# Side-chain swaps in a minibinder against YdaF

A tryptophan in a loop is the landmark of this site on YdaF, a putative ribosomal N-acetyltransferase from the Terrabacteria group. Nearby runs a target helix bearing both hydrophobic and charged side chains. The binder is a helical minibinder of 94 residues. All structures here are computed, and the effect of every sequence change is inferred from those models, not measured.

Target sequence: MDNKLPVLTTSRLILREISDNDYLDMFEYAKIPYVGPAAGWQPHKSVAETKAVIKMFQGKRKYGQLGVFAIVLKSTNKMIGTIELHTYTMKHKAELGYTLSPSFWGQGLVVEAAKKIIAWGFDTLGLKRIECTTFTNNLQSQRVCEKLGLVYEGLKRKGYLLYDGSIGDLFCYSIIDDEFYERIRHGKWW

Starting binder: VDVRESLRRFLDFLEMRGISRRDVIRLMLKAVDKGKFLDDTDEMIDLLNAHVGGRVTSGQMFNVVSLLMVLLDHFKEVSRDEVKSVLKSFLEEE

The predicted pose of the binder on its target:
Amino acid sequence: MDNKLPVLTTSRLILREISDNDYLDMFEYAKIPYVGPAAGWQPHKSVAETKAVIKMFQGKRKYGQLGVFAIVLKSTNKMIGTIELHTYTMKHKAELGYTLSPSFWGQGLVVEAAKKIIAWGFDTLGLKRIECTTFTNNLQSQRVCEKLGLVYEGLKRKGYLLYDGSIGDLFCYSIIDDEFYERIRHGKWW
Amino acid sequence: VDVRESLRRFLDFLEMRGISRRDVIRLMLKAVDKGKFLDDTDEMIDLLNAHVGGRVTSGQMFNVVSLLMVLLDHFKEVSRDEVKSVLKSFLEEE
Repeated sequence: MDNKLPVLTTSRLILREISDNDYLDMFEYAKIPYVGPAAGWQPHKSVAETKAVIKMFQGKRKYGQLGVFAIVLKSTNKMIGTIELHTYTMKHKAELGYTLSPSFWGQGLVVEAAKKIIAWGFDTLGLKRIECTTFTNNLQSQRVCEKLGLVYEGLKRKGYLLYDGSIGDLFCYSIIDDEFYERIRHGKWW
Repeated sequence: VDVRESLRRFLDFLEMRGISRRDVIRLMLKAVDKGKFLDDTDEMIDLLNAHVGGRVTSGQMFNVVSLLMVLLDHFKEVSRDEVKSVLKSFLEEE
């Protein structure tokens, strides 16, 4: 019912609902040949494609999903990526998904954003479990899961259908509410 | 890549994610009958979003859009009657 995305802030980031005005900043990284394929999608060939994707993202809330946050860098007000909790089941679970412009890799920004989004999922949405799956060949995403301290749960064999029709395996990670709150208690999350 | 192959790729992608090709084809036929479909990506995104939006992930939405835009480019190069004919032929495959 009341699934509006909040505005969340970190030391360097604003996380807010993705907007029509983000299309140029988004196209800048979505056109890069190695960004999308690492997350299972093809590079954008035009700004029209990026505008259409934003429109689809904005439609998710009508169908019981939460929507997509834009990751905005405070220092420049530039939209540099997206982050979300998708595959959402109310009061139960969701899955972390994100993309970040390569110009901003290696600075801990995804982990910073993900820590805030995960905390929001447990504190505000009352989730019991947050998952993160990653392609077995996506070492960057696996490292994000490790830096977040997610628990490795195993290999999902033939668990994902890629855009080119090939089938891939997924490493499955998660964190549950008990683990999150234990880390909060001991000052080990932030 | 011709119009039939483009449509097959689009429908196969959606069907592999649990979205009925028959439902998608019927949506497209309804749009074509209303005269909205051949020229307007935004209208097709609105129609698809109403059907697909809660059933695919955000990463998958990138692929939906990419495949749709290729398909609509092909549809612009053929007659409305040919678009209908191609769509109807895919209903008969199942």

In the starting model, binder helix 4 places Phe62 and Asn63 against that tryptophan, target Trp41. Helix 3 lies along target Ala52, Lys55 and Met56, and helix 1 reaches target Leu161. Every swap is made in the binder, and each mutant is compared with the baseline, the best design up to that point.

## I45V

If I45V is introduced, the predicted verdict for binding is improvement. Binder Ile45, in helix 3, rests against target Ala52, Lys55 and Met56. Valine, shorter by one carbon, keeps Ala52 and Lys55 but lets go of Met56, while binder Asn49 gains a backbone hydrogen bond to target Tyr63. The smaller side chain may let the helix settle more comfortably. This mutant becomes the baseline.

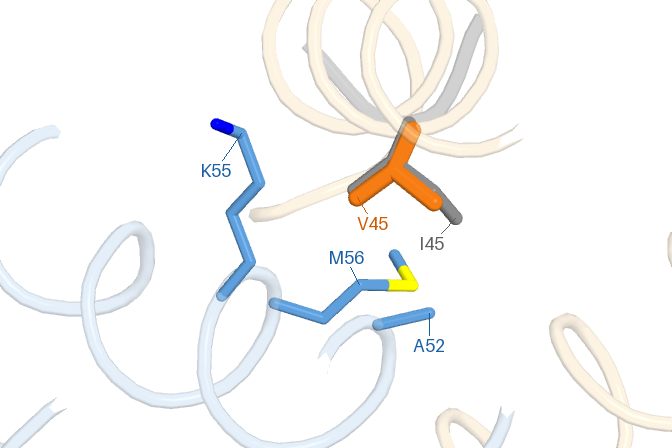
I45V beside target Ala52, Lys55 and Met56, with the old side chain in gray, the new one in orange and target residues in blue. Only one of the repeated predictions is pictured each time, with dashes for its possible hydrogen bonds; the text follows the consensus of the predictions, so the two can differ.

## D42A

Predicted binding strength for the D42A mutant is far lower than for the baseline. Binder Asp42, in helix 3, only grazes target Lys55, yet with alanine the binder has no reliable placement. So faint a contact does not explain the size of the loss. The carboxylate may attract the lysine from a distance or support the binder's own structure. Asp42 stays.

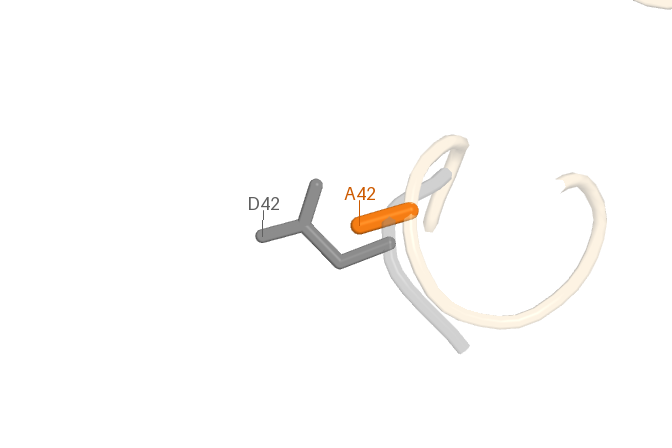
Close-up of D42A, with no target residue near enough to be drawn.

## G54R+F62Q+N63Q

Modeling suggests that, upon G54R+F62Q+N63Q, the binder roughly retains its affinity for the target. In helix 4, Gln62 keeps phenylalanine's contacts with target Trp41, Val53 and Phe57, loses Met26 and forms a hydrogen bond to His44. Gln63 trades asparagine's bond to the target Gly40 backbone for bonds to Gln42, leaving Trp41 but staying against Tyr163. Arg54, in a binder loop, merely brushes target Tyr63 and Gln65.

New polar bonds may offset lost packing, though the swaps cannot be judged separately. None is kept.

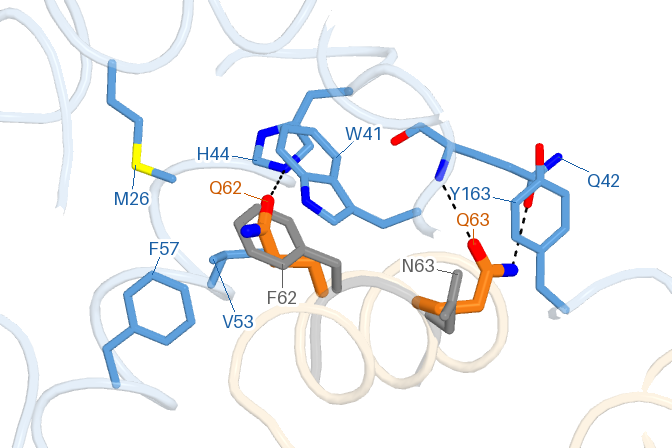
F62Q and N63Q among target Met26, Trp41, Gln42, His44, Val53, Phe57 and Tyr163.

## D46E+S58G+N63E

Looking at D46E+S58G+N63E, the computed binding verdict is strongly unfavorable. In the baseline, binder Asp46 forms a salt bridge with target Lys55, Ser58 hydrogen-bonds to target Lys60 and Glu84, and Asn63 bonds to the target Gly40 backbone. The mutant yields no trustworthy complex. Glycine removes the serine hydroxyl, and glutamate at 63 cannot donate a hydrogen bond as an amide does. Either could matter, as could the longer acid at 46. The baseline stands.

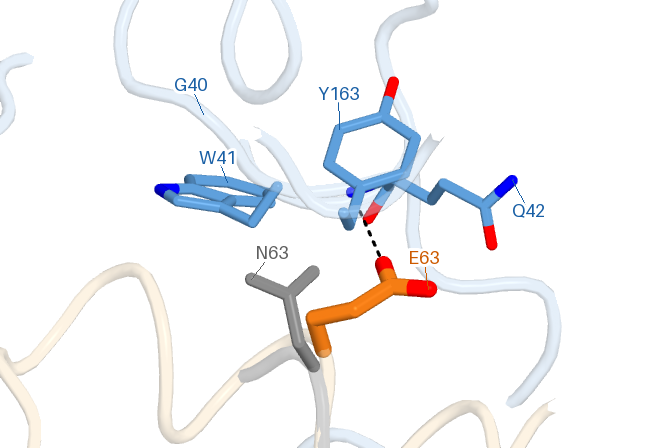
N63E near target Gly40, Trp41, Gln42 and Tyr163.

## G53A

The G53A mutant is classified as affinity-neutral in the prediction. Gly53, in the binder loop after helix 3, skims target Tyr63, and the added methyl makes fuller contact. Meanwhile binder Asp46 moves its salt bridge from target Lys55 to Lys62, and binder Val45 leaves target Ala52. The gains and losses appear to balance, and the swap is not adopted here.

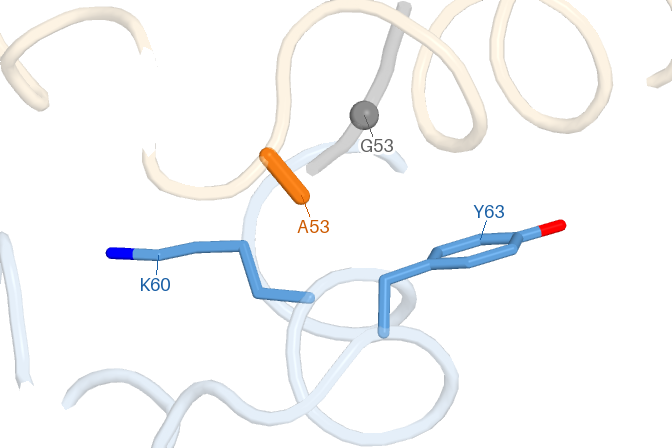
G53A with target Lys60 and Tyr63.

## G53P

If G53P is introduced, the expected verdict for binding is impairment. Proline also leans on target Tyr63, but binder Asp46 loses its packing against target Lys55, and binder Met69 parts from target Glu49. Since alanine is tolerated, the likelier problem is proline's ring, which restricts the loop backbone and removes its NH. The baseline keeps glycine.

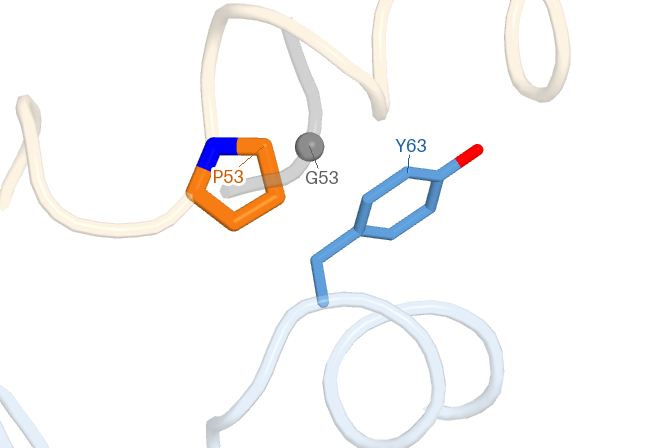
G53P next to target Tyr63.

## N63L

Binding for the N63L mutant is predicted to be much weaker than for the baseline. Binder Asn63 sits against target Trp41 and Tyr163 while hydrogen-bonding to the Gly40 backbone. Leucine is similar in size but has no polar group, and the binder no longer docks convincingly. This single swap suggests that the position needs a hydrogen-bonding partner for the target loop, which also fits the tolerance of glutamine in the earlier combination. Asn63 is retained.

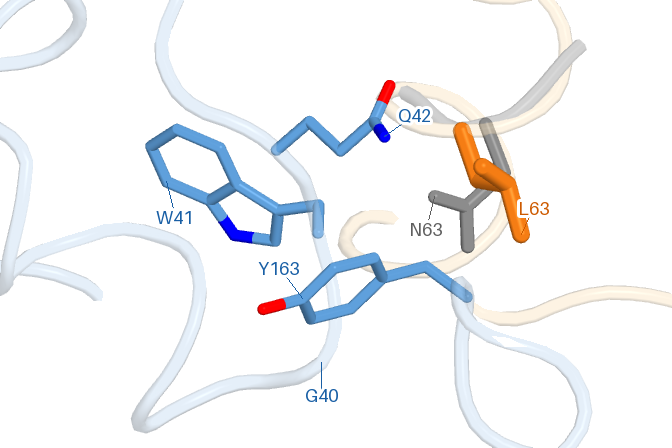
N63L with target Gly40, Trp41, Gln42 and Tyr163.

## A50Q

Modeling suggests that A50Q leaves the binder's affinity about where it was. Binder Ala50, in helix 3, hydrogen-bonds to target Tyr63 through its backbone, and glutamine does the same. A main-chain bond needs no particular side chain, and the longer one finds no new partner. The swap is set aside.

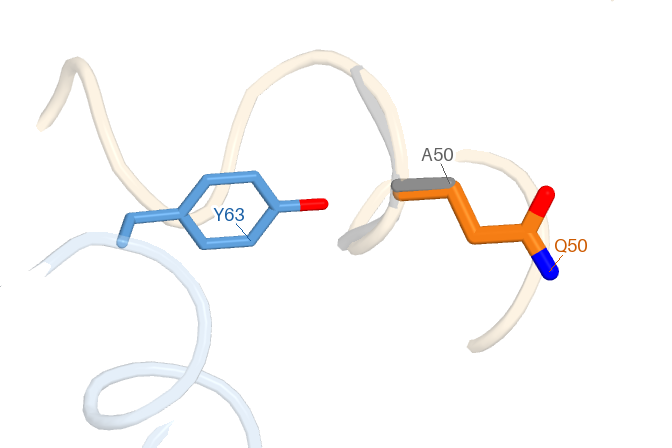
A50Q beside target Tyr63.

## F13Y+S58W+G59F

For F13Y+S58W+G59F, the predicted binding verdict is very unfavorable. Beforehand, binder Phe13 in helix 1 touches target Tyr163, Ser58 lies against target Phe57 and bonds to Lys60 and Glu84, and Gly59 just reaches target Trp41. Afterwards no credible arrangement emerges. Large rings replacing neighboring small residues probably crowd this face of helix 4, although the tyrosine's part is unknown. All three swaps are dropped.

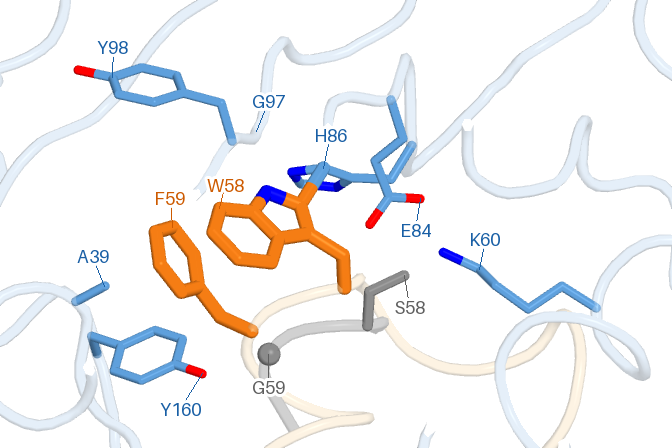
S58W and G59F near target Ala39, Lys60, Glu84, His86 and Tyr160.

## R17K+N49H+N63K

The R17K+N49H+N63K mutant is computed to be sharply affinity-reducing. Each original residue hydrogen-bonds to the target's main chain: binder Arg17 at Leu161, Asn49 at Lys55 and Asn63 at Gly40. The mutant cannot be placed with any assurance. Such bonds depend on reach and angle, which all three swaps alter, so no single one can be blamed. The baseline is unchanged.

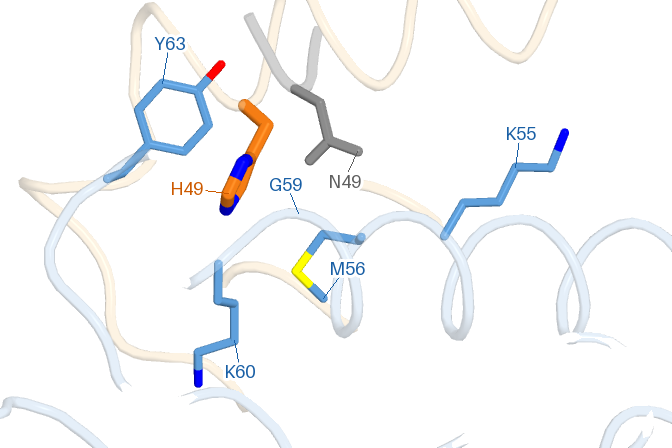
N49H among target Lys55, Met56, Gly59, Lys60 and Tyr63.

## F62Y

With F62Y introduced, the modeled verdict for binding is improvement. Binder Phe62 fills a pocket lined by target Met26, Trp41, His44, Val53 and Phe57, and tyrosine keeps the same neighbors. No new hydrogen bond appears, so the contacts leave the gain unexplained. The hydroxyl may simply fill the partly polar pocket better. Tyr62 joins Val45 in the baseline.

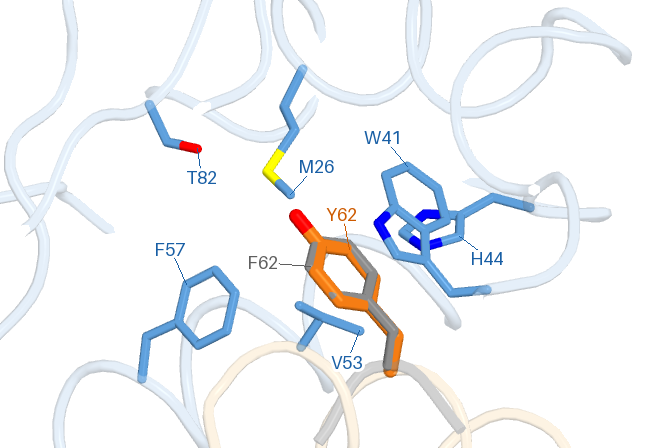
F62Y amid target Met26, Trp41, His44, Val53, Phe57 and Thr82.

## M69R

Predicted binding strength for the M69R mutant is lower than for the baseline. Binder Met69, further along helix 4, lies against target Ala48. Arginine gives up that contact for a salt bridge with target Glu49, but also brings its positive charge close to target Lys45. Repulsion and the lost hydrophobic contact may outweigh the bridge, even though binder Ser66 gains a hydrogen bond to target Gln42. Methionine stays.

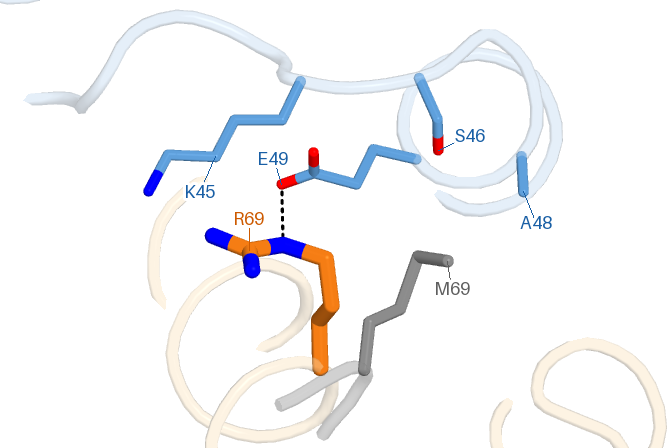
M69R with target Lys45, Ser46, Ala48 and Glu49.

## D42E

Modeling suggests that, upon D42E, the binder loses affinity for the target. In this baseline, binder Asp42 rests on target Lys55. The longer glutamate hardly reaches it, and binder Asn49 loses its bond to the Lys55 backbone. Contacts gained at target His86 and Met56 do not compensate. Taken with the alanine result, this suggests that both the charge and the short length of aspartate matter. It remains in place.

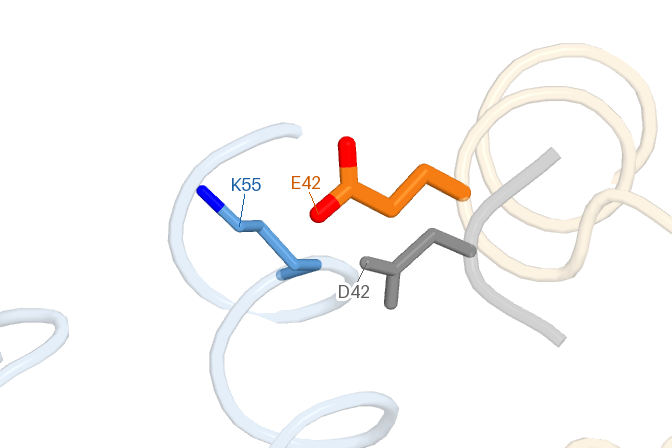
D42E beside target Lys55.

## V65I

Looking at V65I, the predicted binding verdict is neutral. Binder Val65, in helix 4, sits against target Glu49, Ala52 and Val53. Isoleucine extends to target Met56 as well, but binder Met69 slips off target Ala48. One hydrophobic contact seems to be exchanged for another, and valine is kept.

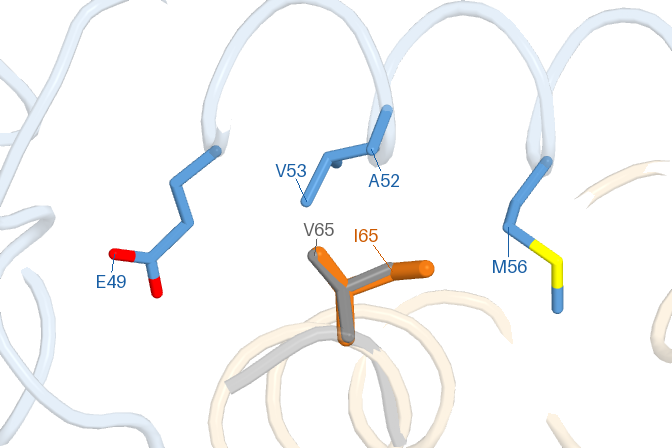
V65I against target Glu49, Ala52, Val53 and Met56.

## N49A+G53A+S66R

The N49A+G53A+S66R mutant is classified as affinity-enhancing in the model. Binder Ser66, in helix 4, is only just within reach of target Gln42 and Glu49. Arginine forms a salt bridge with Glu49, hydrogen-bonds to the target Pro43 backbone and lies against Tyr163 and Lys45, despite sharing the lysine's charge. Binder Ala49 gives up asparagine's hydrogen bonds and nestles against target Gly59 and Tyr63, while Ala53 meets target Lys60.

Elsewhere, binder Ala50 exchanges its backbone bond to target Tyr63 for packing, and Asp46 loses its salt bridge to target Lys55. Arg66 is a plausible contributor, as it adds a backbone bond that Arg69 lacked, but no mutant isolates it. All three swaps enter the baseline together.

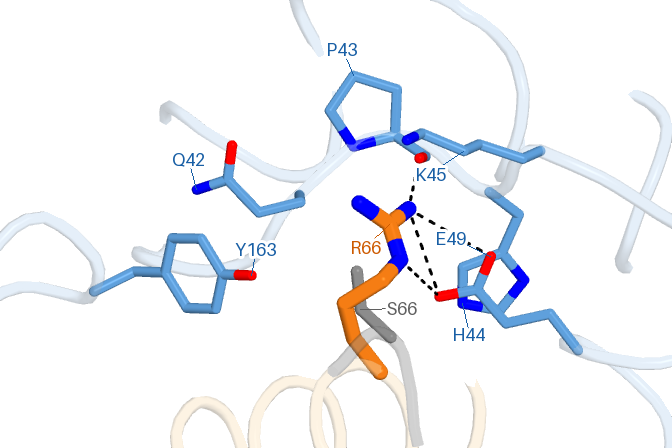
S66R among target Gln42, Pro43, His44, Lys45, Glu49 and Tyr163.

## G54S+S58G+N63E

If G54S+S58G+N63E is introduced, the predicted verdict for binding is severe impairment. Binder Gly54 is at the fringe, near target Gln65, whereas Ser58 now bonds to target Glu84 and touches His86, and Asn63 still holds the target Gly40 backbone. The mutant has no dependable docked structure. S58G and N63E have now appeared together in two large losses, which casts suspicion on the pair without separating them. None of the swaps is kept.

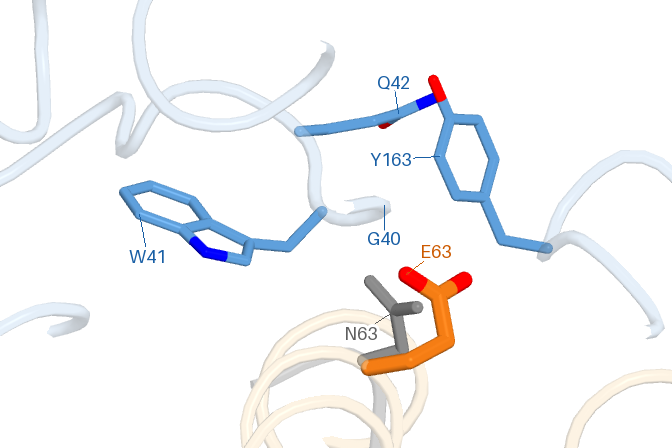
N63E alongside target Gly40, Trp41, Gln42 and Tyr163.

## A50E

Computed binding strength for the A50E mutant falls below that of the baseline. Glutamate keeps alanine's contact with target Tyr63 and restores the backbone bond to it. Binder Asp46 regains its salt bridge to target Lys55, and Ser58 returns to target Phe57 and Lys60. However, binder Ala49 comes away from target Gly59 and Tyr63, and Ser58 leaves His86. That close packing may be worth more than the recovered bonds. Glutamine was tolerated in an earlier baseline, so either the charge or the changed surroundings could be responsible. Ala50 stays.

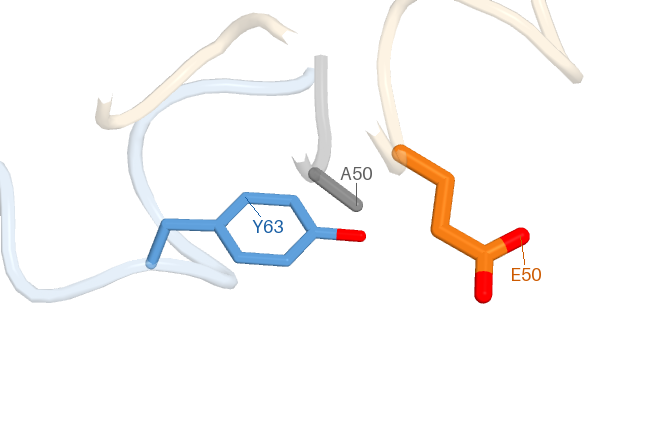
A50E next to target Tyr63.

## The resulting design

The best design overall carries I45V+N49A+G53A+F62Y+S66R. It is predicted to bind far better than the starting binder, and its interface is modeled with confidence.

Final binder: VDVRESLRRFLDFLEMRGISRRDVIRLMLKAVDKGKFLDDTDEMVDLLAAHVAGRVTSGQMYNVVRLLMVLLDHFKEVSRDEVKSVLKSFLEEE

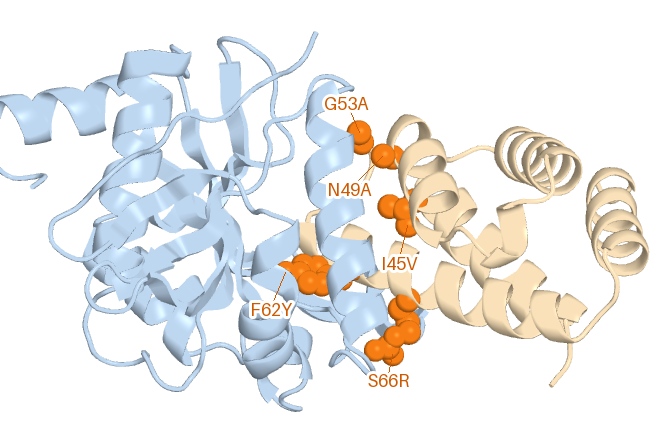
The whole final complex, with the target in pale blue, the binder in pale orange and side chains that differ from the start as orange spheres.

## What this target wants

The predictions favor an interface centered on binder helix 4. Tyrosine is the preferred residue at 62, in the pocket beside target Trp41. Position 63 appears to need a neutral amide that can hydrogen-bond to the neighboring target loop, and 58 is best left as serine, facing target Glu84. Met61, Val65 and Met69 cover the target helix from Ala48 to Lys60, with isoleucine about as good at 65.

Along helix 3, the models favor aspartate at 42 near target Lys55 and a compact valine at 45. Alanines at 49 and 53 are favored as a set with arginine at 66, which reaches target Glu49 and the Pro43 backbone. Helix 1 adds Phe13 against target Tyr163, and Met16 and Arg17 against Leu161, though none of these is tested alone.

The predictions argue against leucine at 63, alanine or glutamate at 42, proline at 53, glutamate at 50 and arginine at 69. Combinations that put a charge at 63, or large rings at 58 and 59, also fare badly. An added salt bridge or hydrogen bond is not enough to raise predicted affinity when it comes at the cost of close packing.